The target is a PPOX class F420-dependent oxidoreductase from Actinomycetota, possibly a single domain of it. The site combined strands, loops and helices, with aromatic and charged side chains close together. The binder was a 116-residue nanobody.

Target: MLSDAARTLAKGKNFASLTTLRKDGSPTAQVMWVDCDDEHILINTEVHRLKYKHMKRDPRVTVLIIDQENPYSYAEVRGEVVEFIGGDAARAHIDELSELYFGRPYKPEQIESERVICKIKPVA

Starting nanobody: EVQLVESGGGLVQAGGSLGLSCSASGLTFSLYLMGWYRQAPGKQREFVARITTGGSTNYADTVKGRFTISRDNAKNTVYLQMNSLKPEDTAVYYCSSIGPDDGLYWGQGTLVTVSS

Structure prediction before any mutation:
Amino acid sequence: MLSDAARTLAKGKNFASLTTLRKDGSPTAQVMWVDCDDEHILINTEVHRLKYKHMKRDPRVTVLIIDQENPYSYAEVRGEVVEFIGGDAARAHIDELSELYFGRPYKPEQIESERVICKIKPVA
Amino acid sequence: EVQLVESGGGLVQAGGSLGLSCSASGLTFSLYLMGWYRQAPGKQREFVARITTGGSTNYADTVKGRFTISRDNAKNTVYLQMNSLKPEDTAVYYCSSIGPDDGLYWGQGTLVTVSS
């Protein structure tokens, strides 16, 4: 179940650390824009990125969302990617995120490959 | 609104040194992976150097040991110190960034010419 704290932070203008697993099992992390639906954390990335390839191979992830205005306020979501959503939905989703974070629609020239939503279900 | 502006390019003699800088605006700089790419006439743009948000660096084999990337988050600036320059280093050098949106941003480029 996605906690109320995690949902509140994910819907805000905050940044998340997304941890994925490399082929040898070692972790790596990148700072990402973040979103959620009622039950999942949503991460929008591109299909050529290493983080996407990591998640395709091994769906285990950790998402740590830190309140931008108070770094002592944060939520950790240990989860697994259960779905990758591409196409028009992912393209529309990066526009929505861009409106929140940048105050404008996402610029097409910043896209190198298909945008994809990674749906992350919380576990334990 | 994200803007990357390179400076420091010019003509330099082989064996010489040159420092490039890239000023970034319209972004929360400390959250961005920064890099340098270059494009020689008639060639494709190629990776030169990259520096993560935490300061870890990576270099193309062709420049390893000669070039140093660094960043100053307080000044929103990334640098490329180029030493022991060779004629084959002649190219337009581009600053790049990737941030939390997983979007790729480019500067306009600065020309470096290394003469023999």

Numbering runs sequentially along each chain, not by an antibody scheme. Nothing here was measured: structures and binding effects alike are computational predictions. Each trial was compared with the baseline, the best design up to that point. Swaps always refer to the binder.

## Trial 1: T28I and L33E

The predicted effect of T28I with L33E was positive, and both entered the baseline. In CDR1, T28 had made no steady contact, whereas I28 rested against target F15, a sensible partner for a greasy side chain. Position 33 stayed off the interface, and binder D102 lost its salt bridge to target R49. The new packing may explain the gain, though neither swap was tested alone.

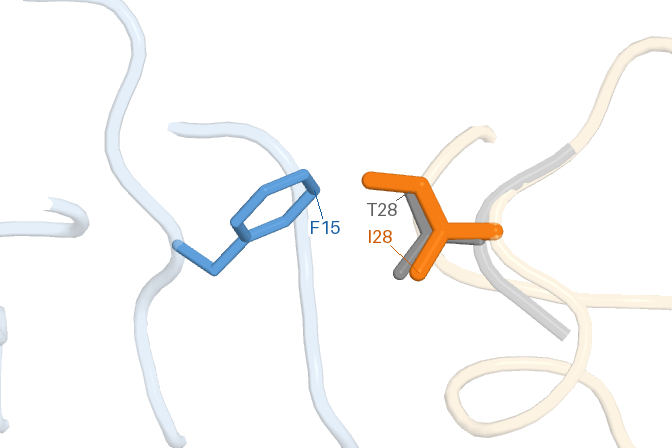
T28I beside target F15, with the old side chain gray, the new one orange and target residues blue. Each close-up shows one of several predicted models, with close polar atoms joined by dashes; the text goes by what most predictions agree on, which may be fewer bonds.

## Trial 2: D102Y and Y105W

With D102Y and Y105W, both in CDR3, predicted affinity fell sharply, and no reliable pose emerged. D102 had sat against target M32, T45, R49 and K51, hydrogen-bonding to T45 and forming a salt bridge with K51. Y105 had touched target Q110. A bulky, neutral tyrosine probably suited that positive pocket poorly.

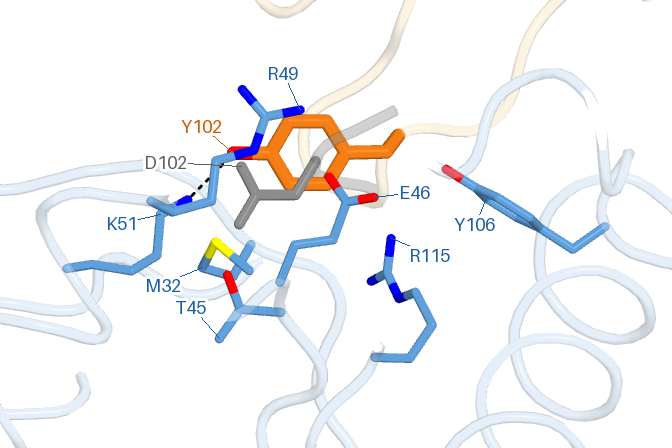
D102Y with target M32, T45, E46, R49, K51, Y106 and R115.

## Trial 3: G99A and G103T

Modelled binding after G99A and G103T was far worse than the baseline's. These CDR3 glycines had only grazed the target. A99 made no steady contact, while T103 met target Q110 and hydrogen-bonded to target Y106.

Elsewhere, binder D101 lost its bond to Y106, I28 left target F15, and E1 lost its salt bridge to target K107. Binder T52 reached target Q30, and D102 regained target R49 but approached the like-charged E46. The added side chains apparently shifted the whole fit.

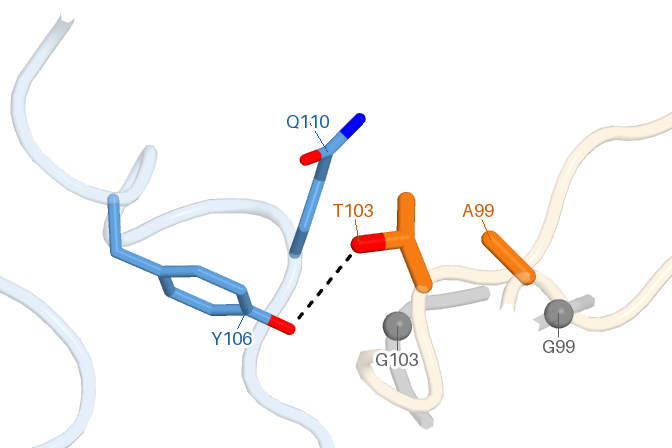
G103T and G99A with target Y106 and Q110.

## Trial 4: L31V and D101F

Binding after L31V and D101F was predicted to be much weaker, with no dependable pose. L31, in CDR1, had leaned on target F15. D101, in CDR3, had nestled among target W33, F102 and Y106, hydrogen-bonding to Y106 and, through a backbone contact, to R115. Phenylalanine may have been too large despite those aromatic neighbours, and valine has less reach than leucine.

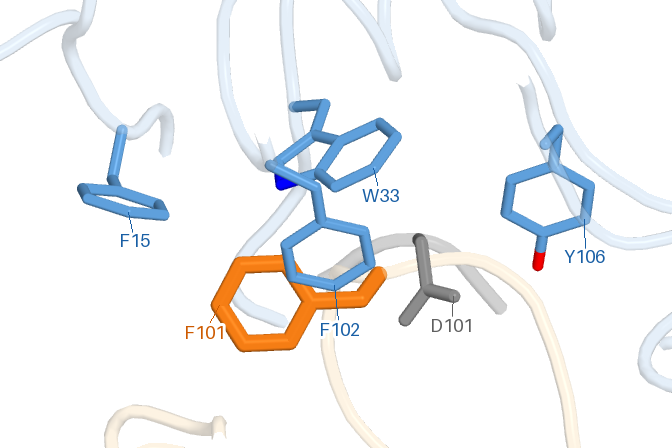
D101F laid onto the earlier pose, with target F15, W33, F102 and Y106.

## Trial 5: P100N and D101R

P100N with D101R had a strongly negative computed effect and left the placement uncertain. CDR3's P100 had lain against target F15, V31, M32 and W33, with a backbone-to-backbone hydrogen bond to W33. Asparagine gives up proline's rigidity and hydrophobic ring, while arginine brings length and positive charge near target R115. Either could have hurt.

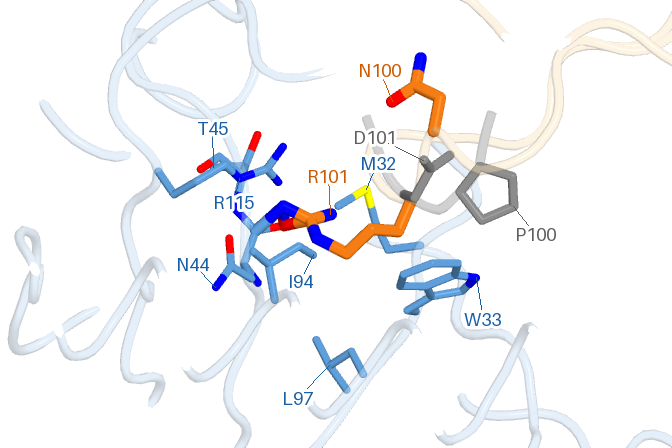
D101R and P100N with target M32, W33, N44, T45, I94, L97 and R115.

## Trial 6: D102G and L104E

For D102G and L104E, expected affinity dropped steeply, and no convincing complex formed. Glycine removed the carboxylate that had engaged target T45 and K51. CDR3's L104 had rested on target E112, so glutamate there risked charge repulsion.

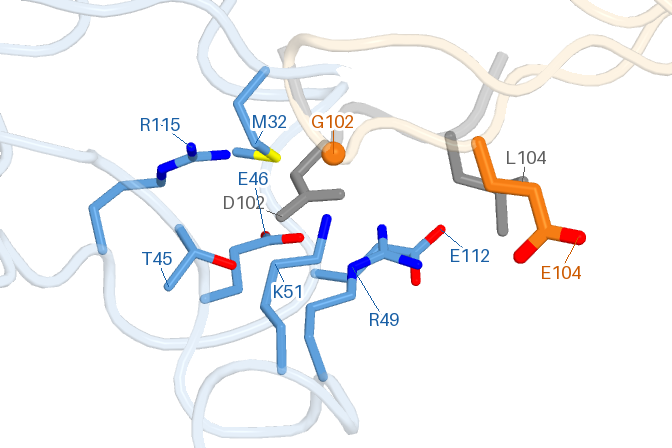
D102G and L104E with target M32, T45, E46, R49, K51, E112 and R115.

## Trial 7: D101E and Y105F

Predicted binding with D101E and Y105F was on par with the baseline, so neither was carried forward. E101 kept the contacts with target W33, F102, Y106 and R115 but lost the hydrogen bond to Y106. F105 touched target F102 as well as Q110, and binder D102 recovered its salt bridge to target R49. Gains and losses may have cancelled.

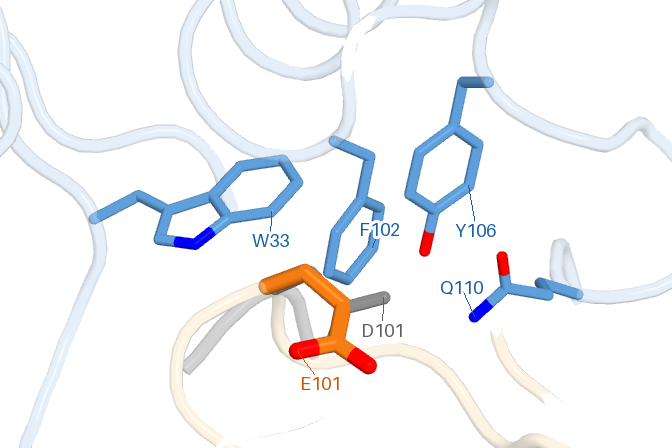
D101E with target W33, F102, Y106 and Q110.

## Trial 8: G103P and L104G

After G103P and L104G, modelled binding was far weaker and the pose unresolved. G103 had skimmed target Y106, Q110 and R115. Proline restricts the backbone, possibly ruling out the loop's bound shape, while glycine at 104 removed the side chain that had met target E112.

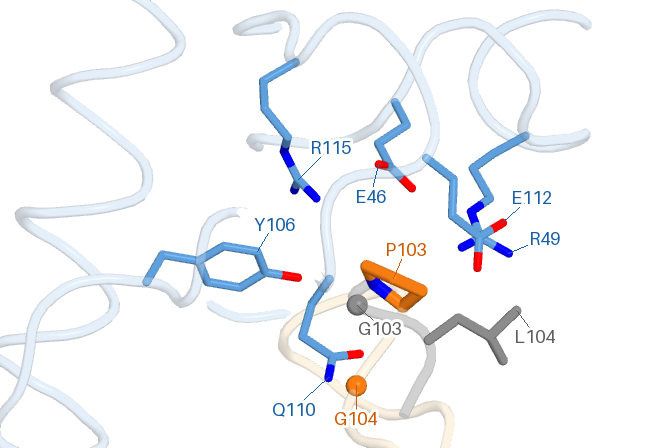
G103P and L104G with target E46, R49, Y106, Q110, E112 and R115.

## Trial 9: G99L and Y105F

The predicted effect of G99L with Y105F was severely negative, with no trustworthy pose. G99 had only brushed target V31, and Y105 had contacted target Q110. Since F105 was tolerated in trial 7, crowding by leucine seems the likelier cause, although it was not tested alone.

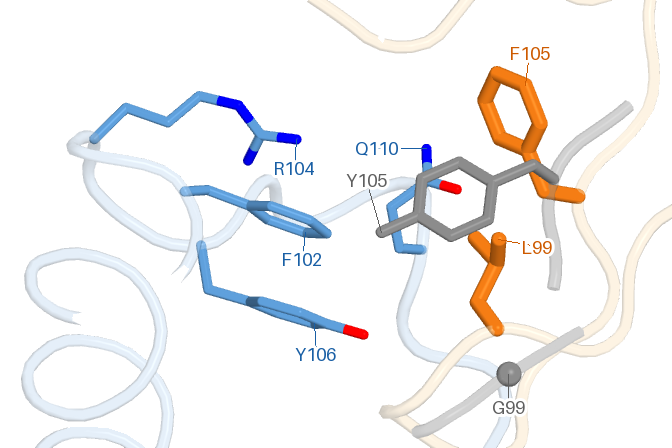
Y105F and G99L laid onto the earlier pose, with target F102, R104, Y106 and Q110.

## Trial 10: L31I and D101W

L31I and D101W greatly worsened computed affinity, and the binder found no settled position. Isoleucine changed the shape facing target F15. Tryptophan put a large ring where aspartate had fitted among target W33, F102 and Y106, which again suggests limited room.

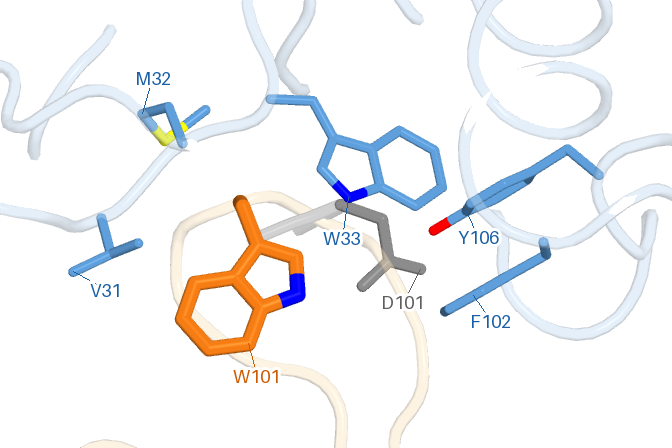
D101W with target V31, M32, W33, F102 and Y106.

## Trial 11: D101F and D102E

With D101F and D102E, predicted binding fell well below the baseline's, without a credible pose. F101 could not reproduce the side-chain hydrogen bond to target Y106. E102 kept the charge that had paired with target K51 but extended its reach. Because D101F had already appeared in a losing pair, this says little about glutamate.

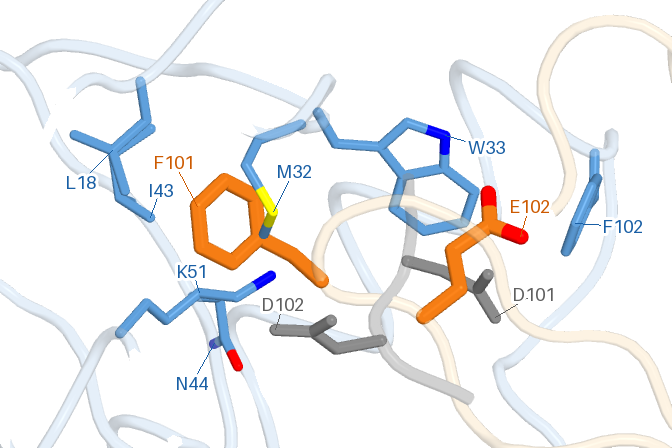
D102E and D101F laid onto the earlier pose, with target L18, M32, W33, I43, N44, K51 and F102.

## Trial 12: Y32N and D102I

Binding after Y32N and D102I was expected to be much weaker, and no clear pose emerged. CDR1's Y32 had made only glancing contact with target F102. Isoleucine at binder position 102 could pair with neither target T45's hydroxyl nor K51's charge, plausibly the greater loss.

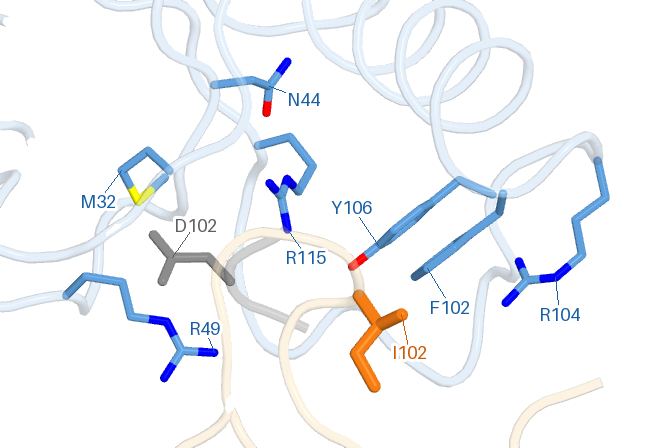
D102I laid onto the earlier pose, with target M32, N44, R49, F102, R104, Y106 and R115.

## Trial 13: Y32R and G99M

Y32R with G99M had a large negative effect on modelled binding and gave no reliable placement. The old residues had scarcely reached target F102 and V31, respectively, so lost contacts do not explain this. Methionine may have lacked room.

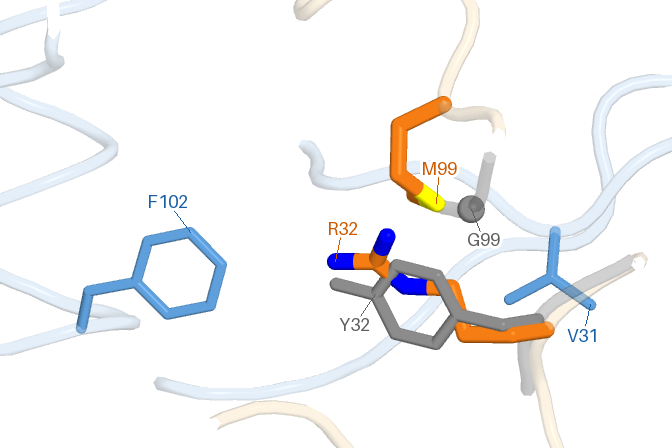
G99M and Y32R laid onto the earlier pose, with target V31 and F102.

## Trial 14: G103N and Y105R

For G103N and Y105R, predicted affinity was far lower and the pose uncertain. Asparagine added bulk where glycine had passed close to target Y106 and Q110. Arginine replaced the ring lying on Q110, possibly bringing positive charge too near target R104.

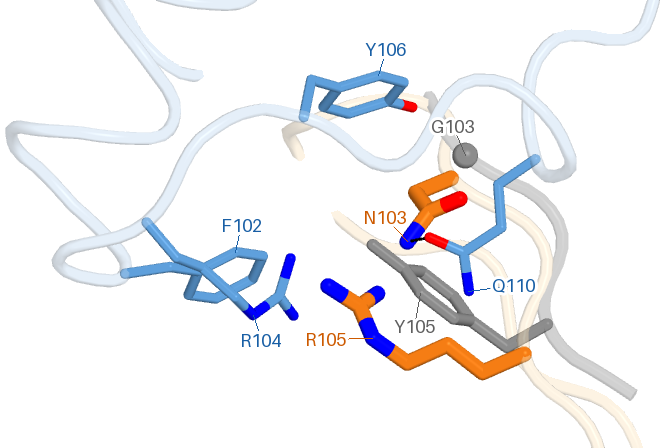
G103N and Y105R with target F102, R104, Y106 and Q110.

## Trial 15: L31F and Y105Q

Predicted binding with L31F and Y105Q was better than the baseline's, and both were kept. F31 retained target F15 and also reached V31, covering more of that hydrophobic patch. Q105 still lay against target Q110, so that contact needed no ring. Binder D101 gained a hydrogen bond to Q110, and framework E1 settled against target R104. Either swap could have driven the gain.

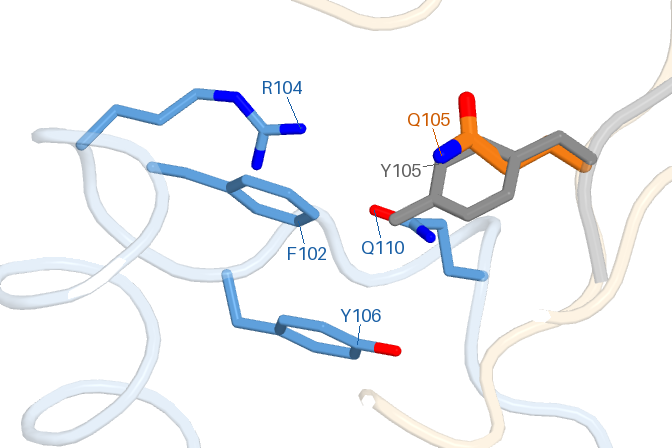
Y105Q with target F102, R104, Y106 and Q110.

## Trial 16: P100N and D101W

After P100N and D101W, computed binding was much weaker than the new baseline's, with no dependable pose. The pair removed both the proline on the target's F15/V31/M32/W33 patch and the aspartate now bonded to target Y106 and Q110, probably undoing the core of the interface.

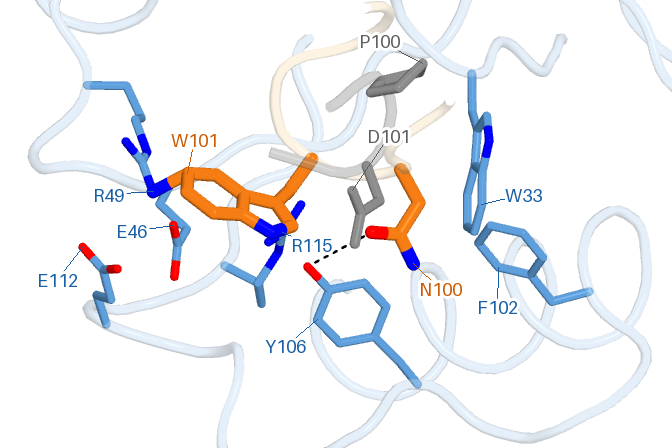
D101W and P100N with target W33, E46, R49, F102, Y106, E112 and R115.

## Trial 17: F31I and G103T

The predicted effect of F31I with G103T was strongly negative, leaving the pose unresolved. Isoleucine gave up the ring spanning target F15 and V31. Threonine, also part of trial 3, may have crowded the space beside target Y106 and Q110.

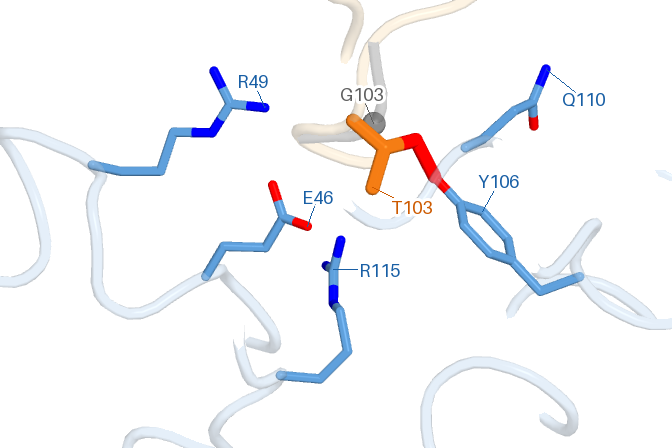
G103T with target E46, R49, Y106, Q110 and R115.

## What the target wants

The overall best design came from trial 15 and carried T28I, L31F, L33E and Y105Q. Its predicted binding was far better than the start's, with moderate confidence in the interface.

Best design: EVQLVESGGGLVQAGGSLGLSCSASGLIFSFYEMGWYRQAPGKQREFVARITTGGSTNYADTVKGRFTISRDNAKNTVYLQMNSLKPEDTAVYYCSSIGPDDGLQWGQGTLVTVSS

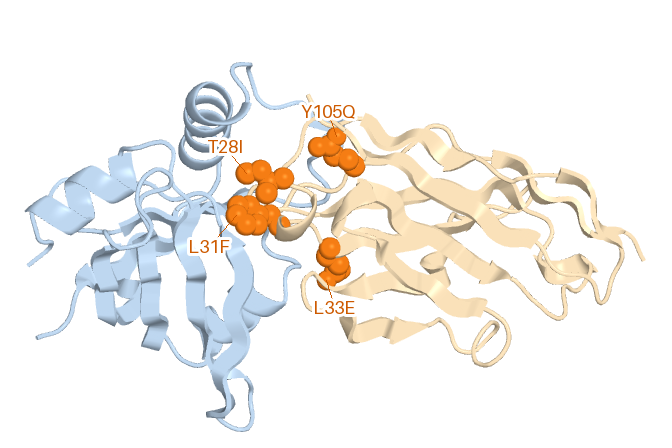
The whole final complex, with the target pale blue, the binder pale orange and side chains that differ from the start as orange spheres.

The predictions favored an intact CDR3 core: P100 on the target's hydrophobic patch, D101 bonding to target Y106 and Q110, and D102 engaging target T45 and K51. Glutamate was tolerated at 101 alongside Y105F. Around that core, they favored hydrophobic I28 and F31 against target F15, and L104 beside target E112. Position 105 accepted tyrosine, phenylalanine or glutamine, while framework E1 paired with target R104 and K107.

Swaps always came in pairs, so individual preferences remain inferences. Still, the predictions argued against replacing P100, D102 or Y32, putting aromatics or arginine at 101, and adding side chains at G99 or G103, even though those glycines made little contact.